Biochemist: The target is a biotin attachment protein from Thermoprotei, possibly one domain of it: MIREIVVPKDLWPRRGDWRGKIINIYVSEGDKVSSGDQLFEIEIEKAVLVIESEHNGVIKKILVKPGDDVRPGDPVMIIETSDD

The starting binder is a nanobody, numbered sequentially along its chain: QVQLAETGGGLVQPGGARTLSCAASESIFRFFSLGWYRQAPGKPRELVAEISTDGSTKYGDSLKGRFTISRDNAANTVNLQMNNLAPEDTALYYCNARFVLDDDEFNYWGQGTQVTVSS

Backbone model:
Amino acid sequence: MIREIVVPKDLWPRRGDWRGKIINIYVSEGDKVSSGDQLFEIEIEKAVLVIESEHNGVIKKILVKPGDDVRPGDPVMIIETSDD
Amino acid sequence: QVQLAETGGGLVQPGGARTLSCAASESIFRFFSLGWYRQAPGKPRELVAEISTDGSTKYGDSLKGRFTISRDNAANTVNLQMNNLAPEDTALYYCNARFVLDDDEFNYWGQGTQVTVSS
């Protein structure tokens, strides 16, 4: 199943236009990942969060680069999942 | 939180001009074709304009050449310049982002901004 991996919406307690920054990307296009594997790292209001995969699958496309500004729900990656 | 934010709607006099703006995230702006659609009451939604990542543009037939779409890469915005507005242009205007990867299509839609041309 093809899915978007997005900047988490549920880590933002406030509504609106808060922005994070992509700090690191731990995977490459074509990589196989398992649930719990680290995918990317974002900085939000001086906090640093590591985002993990929720699925087993293959990374098909990476839509961001380190330094990019991001908001909740922005697409970061496309994954083809194998555990649904 | 929406990935696309429209601004610039409102009430305008016939013959007037207006610019709509749509702000997008870096990832959307980098890989997605961006565009504008509109929907008047009781009518289907129709293409107004679309601009691809390479700068190619496409316009809906109903525009009569009055509308211009452009990208502002520094601001991550897509702008729609509307000139010589008429009551028939009254509609809810939606920003759209579209990306195709292999056989899969990904779309984002803004909440819409109302443009009303007084009669």

Where do they meet?

Structural biologist: Nothing here has been made or tested; structures and binding effects alike are computed. The binder's CDR1 loop lies against target L63 and P75, beside K61, K65 and D68. Its CDR3 loop covers target strand residues I2, E4 and I78.

Biochemist: How would you describe the impact of F106I on binding?

Structural biologist: Negligible, by prediction, so the starting design remains the current lead. In CDR3, F106 rests against target I2, E4 and I78. Isoleucine keeps those contacts and adds target R3, suggesting that a hydrophobic side chain can serve without a ring.

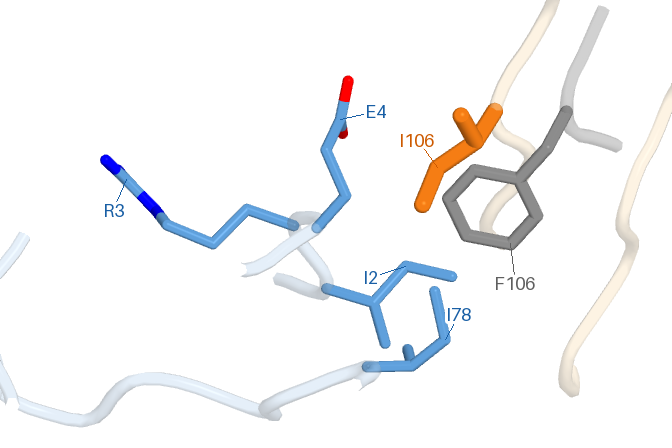
F106I beside target I2, R3, E4 and I78, with the old side chain gray, the new orange and target residues blue. These views use one predicted model apiece and draw its polar contacts as dashes; a bond that most other predictions lack is treated as absent in the text.

Biochemist: Is Y108L worse at binding than the current lead?

Structural biologist: Yes, it's predicted to be far worse. Y108 in CDR3 hydrogen-bonds to target E4 and touches P75. Leucine cannot form that bond, a plausible cause, though this design can't be placed reliably on the target.

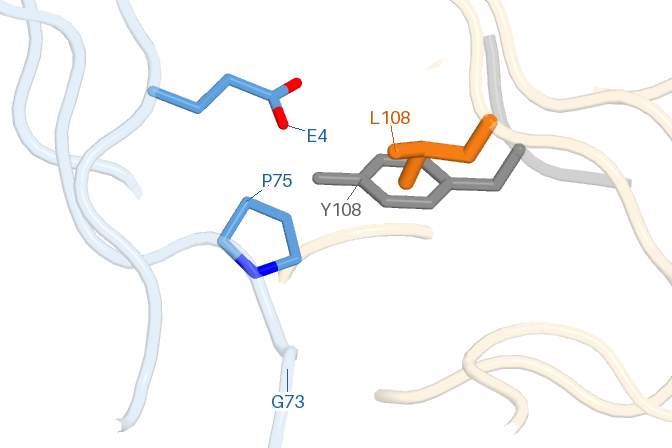
Y108L beside target E4, G73 and P75.

Biochemist: Imagine changing only I28R+F31K. How would affinity compare?

Structural biologist: Expect much lower affinity. In CDR1, I28 covers target P75, while F31 meets target K61 and L63. Positive charges may suit this greasy, lysine-bordered patch poorly, but the new binding geometry is uncertain.

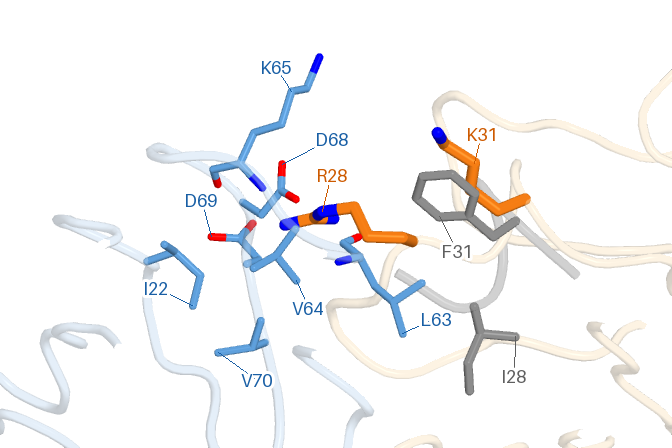
I28R+F31K overlaid on the earlier design's pose, near target L63, V64, K65 and D68.

Biochemist: Your verdict on I28M+F106Y: help, hindrance or neither?

Structural biologist: A large predicted hindrance. A more flexible chain replaces the one on target P75, and the ring on target I2 and I78 acquires a hydroxyl. No dependable arrangement emerges, and I can't separate their effects.

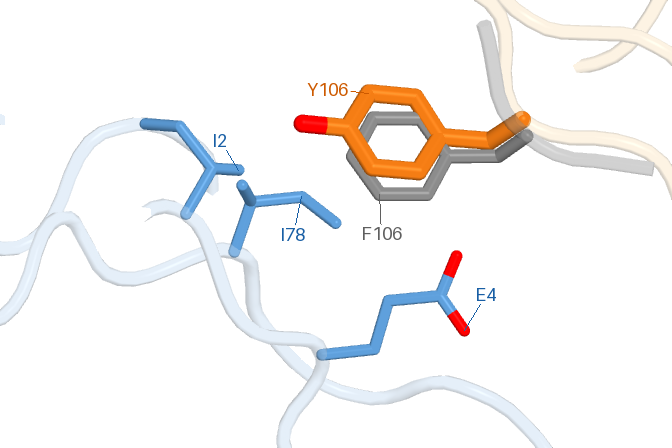
F106Y beside target I2, E4 and I78.

Biochemist: If F32Y+L101I were built, would it beat the current lead?

Structural biologist: Yes, the prediction says, and both swaps carry forward. F32 in CDR1 has no steady contact, whereas tyrosine hydrogen-bonds to target E4 and touches P75. In CDR3, I101 meets target I78 just as leucine does. The new bond is an attractive explanation, but either swap could contribute.

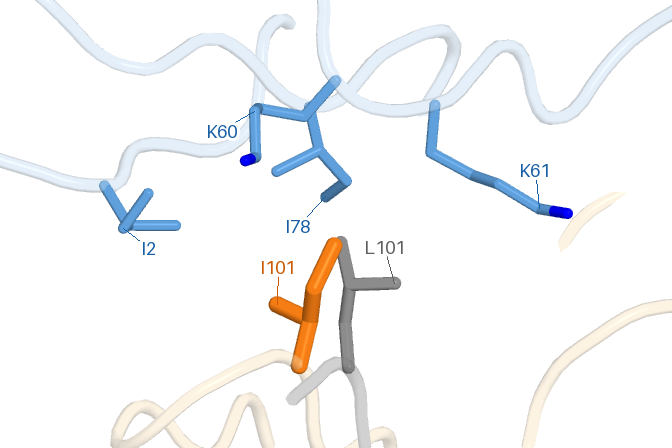
L101I beside target I2, K60, K61 and I78.

Biochemist: Does F31I+Y108K improve binding?

Structural biologist: No, predicted binding drops sharply. The binder gives up the ring against target K61 and L63, plus the tyrosine bonded to target E4. Lysine could in principle pair with that glutamate, but the modelled complex is too uncertain to tell.

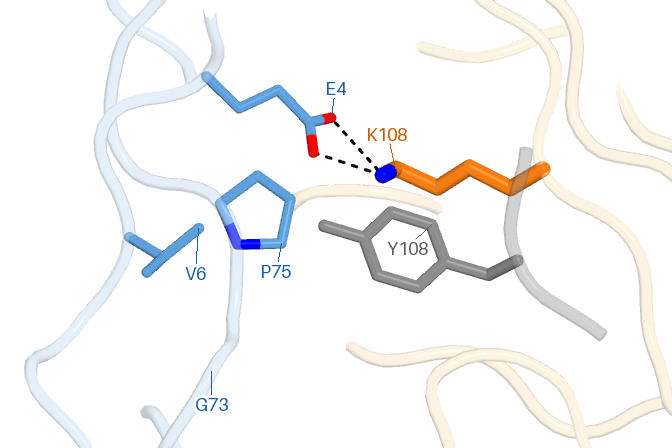
Y108K beside target E4, V6, G73 and P75.

Biochemist: What impact does D104H have?

Structural biologist: Positive, by prediction, making this the current lead. Both side chains at this CDR3 position touch target I2, so the contacts don't explain the gain. Perhaps removing a negative charge beside a hydrophobic residue helps.

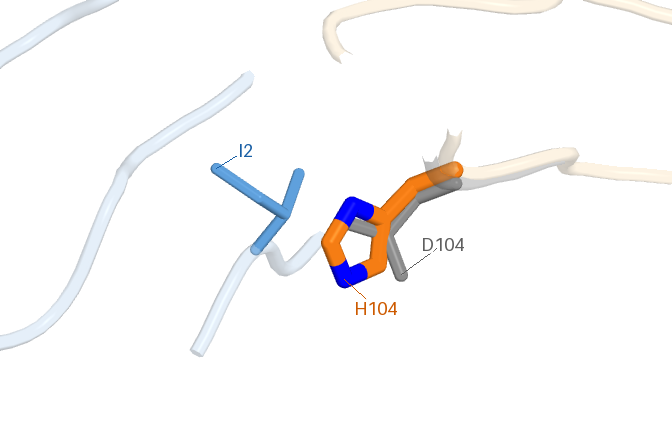
D104H beside target I2.

Biochemist: Is S27G+F106N a worse binder than the current lead?

Structural biologist: Yes, far worse in the prediction, with no trustworthy placement. S27 in CDR1 nestles against target L63 and P75 and hydrogen-bonds to the latter's backbone. Glycine may loosen that loop, while asparagine offers less nonpolar surface than F106 to target I2 and I78.

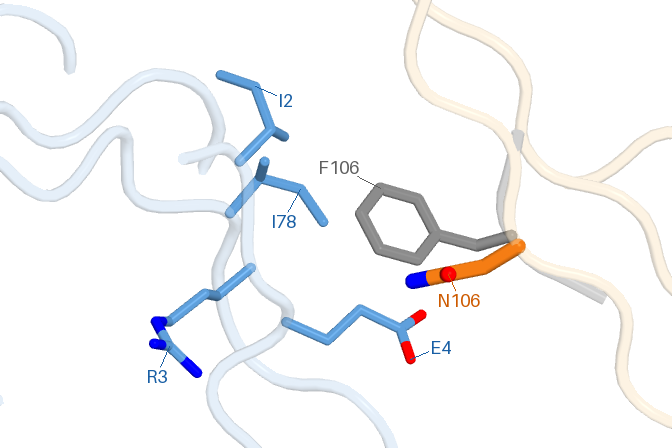
F106N overlaid on the earlier design's pose, near target I2, R3, E4 and I78.

Biochemist: Suppose the only difference is D102E. How does affinity compare?

Structural biologist: Expect it to be roughly unchanged, so D102 stays. Either acid in CDR3 forms a salt bridge with target K60 while sitting near the like charge of target E80. The extra length apparently leaves that balance intact.

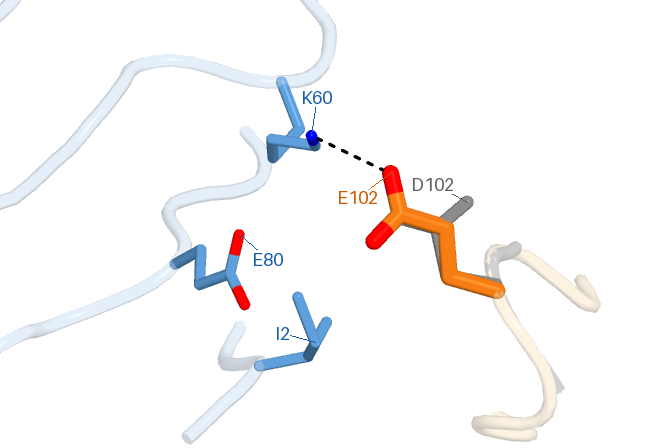
D102E beside target I2, K60 and E80.

Biochemist: Is S27Y+F31W a help, a hindrance or neither?

Structural biologist: A major hindrance, as computed. Y27 trades serine's contact with target L63 and bond to the P75 backbone for contact with target V64 and a bond to D74. W31 keeps phenylalanine's contacts and bonds to the target's L63 backbone. Binder Q3 also loses hydrogen bonds, so the added bulk may shift the fit.

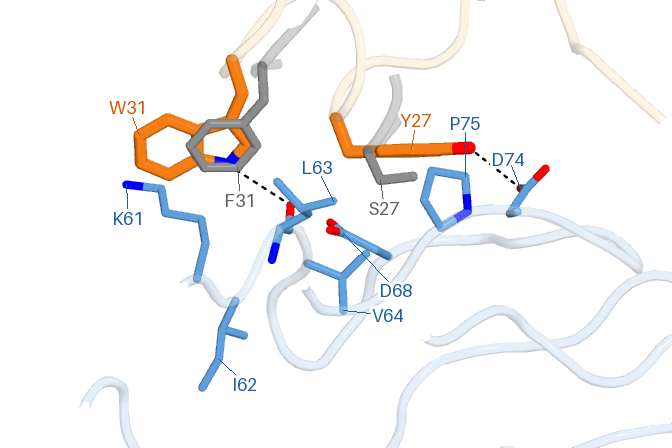
S27Y+F31W beside target K61, L63, V64, D74 and P75.

Biochemist: Would H104I, if built, outdo the current lead?

Structural biologist: Probably not; they're predicted to be even, and H104 stays. Isoleucine lies against target I2 as histidine does. That fits the idea that shedding aspartate matters more than gaining histidine specifically.

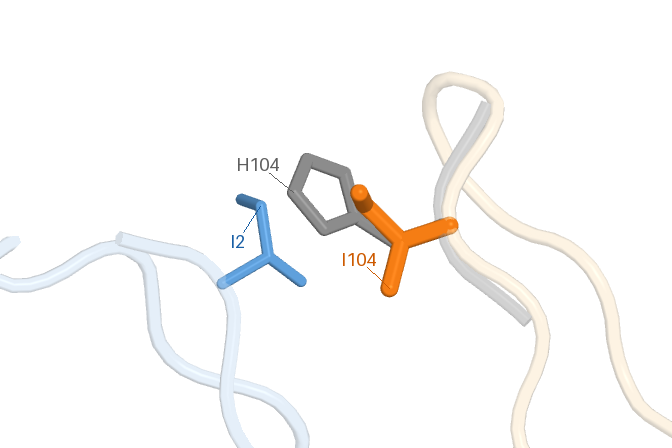
H104I beside target I2.

Biochemist: Does F31W+Y108H make it bind better?

Structural biologist: Yes, predicted binding goes up, and both swaps join the current lead. W31 still covers target K61 and L63, and adds a hydrogen bond to the L63 backbone, which phenylalanine's ring cannot donate. H108 loses tyrosine's contact with target P75 but preserves the bond to E4. Neither swap can take sole credit.

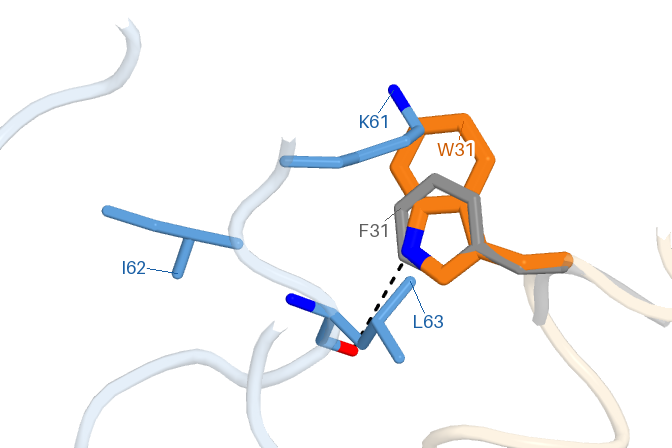
F31W beside target K61, I62 and L63.

Biochemist: How would you describe the effect of S27V+Y32V?

Structural biologist: Strongly negative, by prediction. V27 touches target V64 instead of L63 and P75, forfeiting serine's backbone bond. V32 has no steady contact where tyrosine reaches target E4 and P75. Losing both hydroxyls plausibly leaves CDR1 poorly anchored.

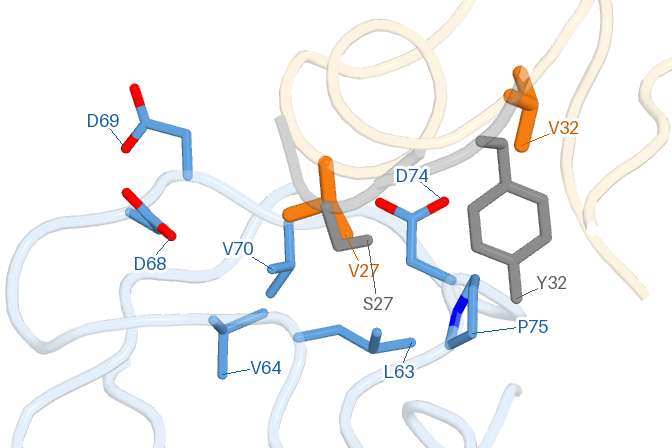
S27V+Y32V near target L63, V64, D74 and P75.

Biochemist: Does S27G+R30Y bind worse than the current lead?

Structural biologist: Yes, it's expected to be much worse. G27 loses serine's hold on target P75 and only grazes L63. R30, also in CDR1, forms a salt bridge with target D68 and bonds to the L63 backbone, whereas tyrosine finds no steady partner. Either loss could matter.

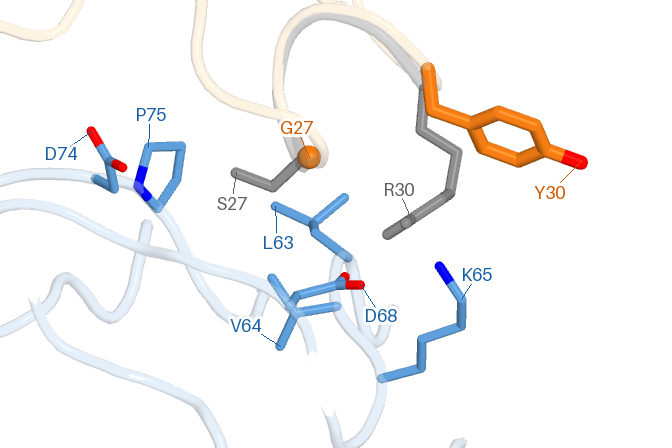
S27G+R30Y beside target L63, K65, D68 and P75.

Biochemist: Picture the current lead with I101Q+F106Y. What happens to affinity?

Structural biologist: Computed affinity is much lower. By now I101 only brushes the target, and glutamine does likewise. Y106 retains target R3, E4 and I78 but loses I2. Both swaps add polarity near a hydrophobic patch, which may be the cost.

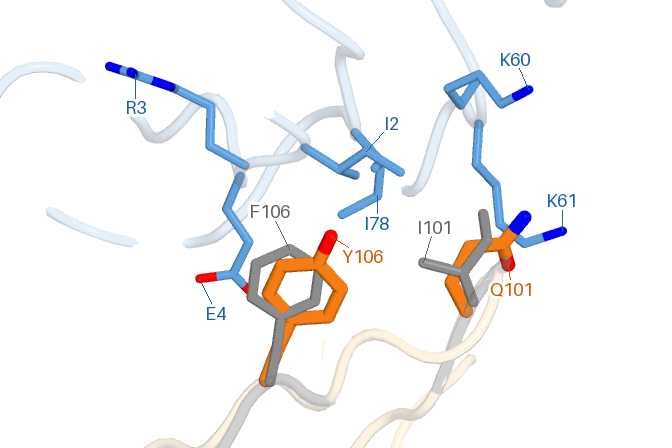
I101Q+F106Y beside target I2, R3, E4, K60, K61 and I78.

Biochemist: And your verdict on I101N: help, hindrance or neither?

Structural biologist: A predicted hindrance. Isoleucine skims target I2, K60, K61 and I78; asparagine skims only K60 and I78. Such faint contacts explain little, though a nonpolar chain may suit this edge better.

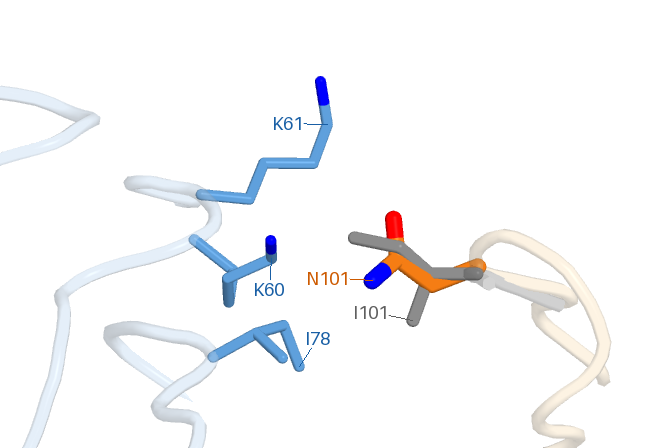
I101N beside target K60, K61 and I78.

Biochemist: Assuming Y32W were built, would it beat the current lead?

Structural biologist: Probably not; it's expected to fall short. Tryptophan still rests on target P75 but loses the hydrogen bond to E4, and binder S27 slips off target L63. Tyrosine's hydroxyl seems more useful here than a larger ring.

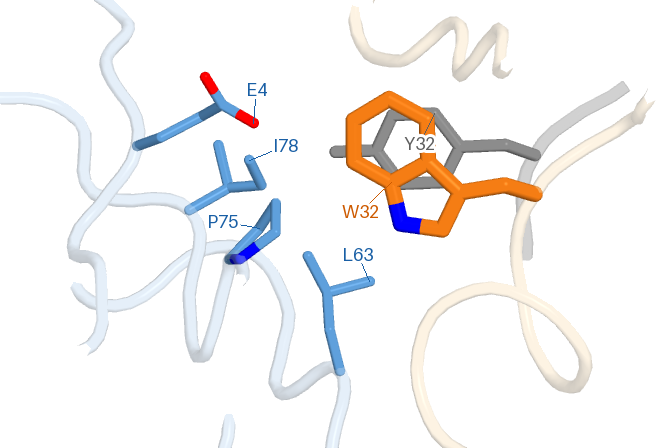
Y32W beside target E4, L63, P75 and I78.

Biochemist: Does F106N alone improve binding?

Structural biologist: No, modelled binding is worse. Phenylalanine spans target I2, R3, E4 and I78, while asparagine retains only E4. Leaving the target's isoleucines less covered is the likely penalty.

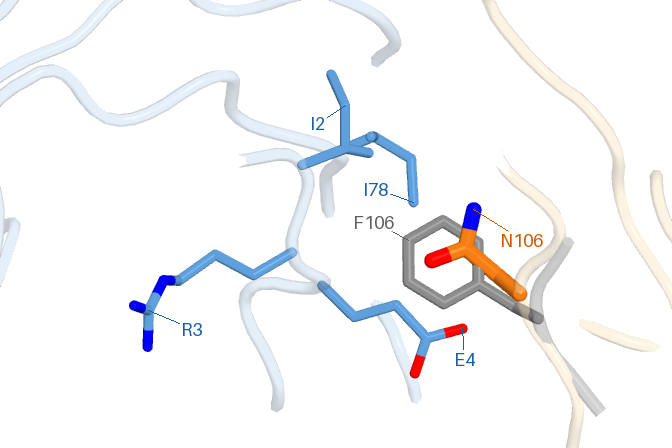
F106N beside target I2, R3, E4 and I78.

Biochemist: Which design comes out best overall?

Structural biologist: The one carrying F31W+F32Y+L101I+D104H+Y108H. It is predicted to bind far better than the start, and its interface is modelled with confidence: QVQLAETGGGLVQPGGARTLSCAASESIFRWYSLGWYRQAPGKPRELVAEISTDGSTKYGDSLKGRFTISRDNAANTVNLQMNNLAPEDTALYYCNARFVIDDHEFNHWGQGTQVTVSS

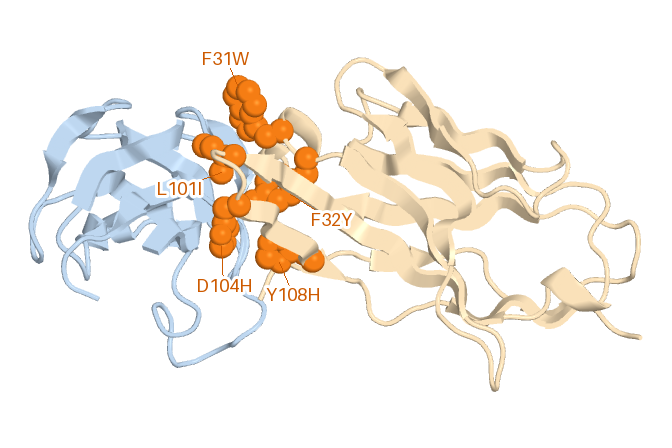
The final complex, with the target pale blue, the binder pale orange and side chains that differ from the start as orange spheres.

Biochemist: So what does this target want from a binder?

Structural biologist: The predictions favor hydrophobic cover with well-placed hydrogen bonds. In CDR1, that means small, polar S27 and nonpolar I28 at target P75, R30 pairing with target D68, and an aromatic residue at binder position 31 over target K61 and L63. Those preferences come from paired swaps, so they are tentative individually. At target E4, the favored partners are hydrogen-bond donors: binder Y32, and tyrosine or histidine at 108.

Elsewhere in CDR3, the predictions favor phenylalanine or isoleucine at 106 over target I2 and I78, a nonpolar chain at binder position 101, and histidine or isoleucine rather than aspartate at 104. Either acid serves at 102, opposite target K60. They argue against asparagine at binder positions 101 or 106, leucine at 108, tryptophan at 32, and combinations that replace S27 or put positive charges at 28 and 31.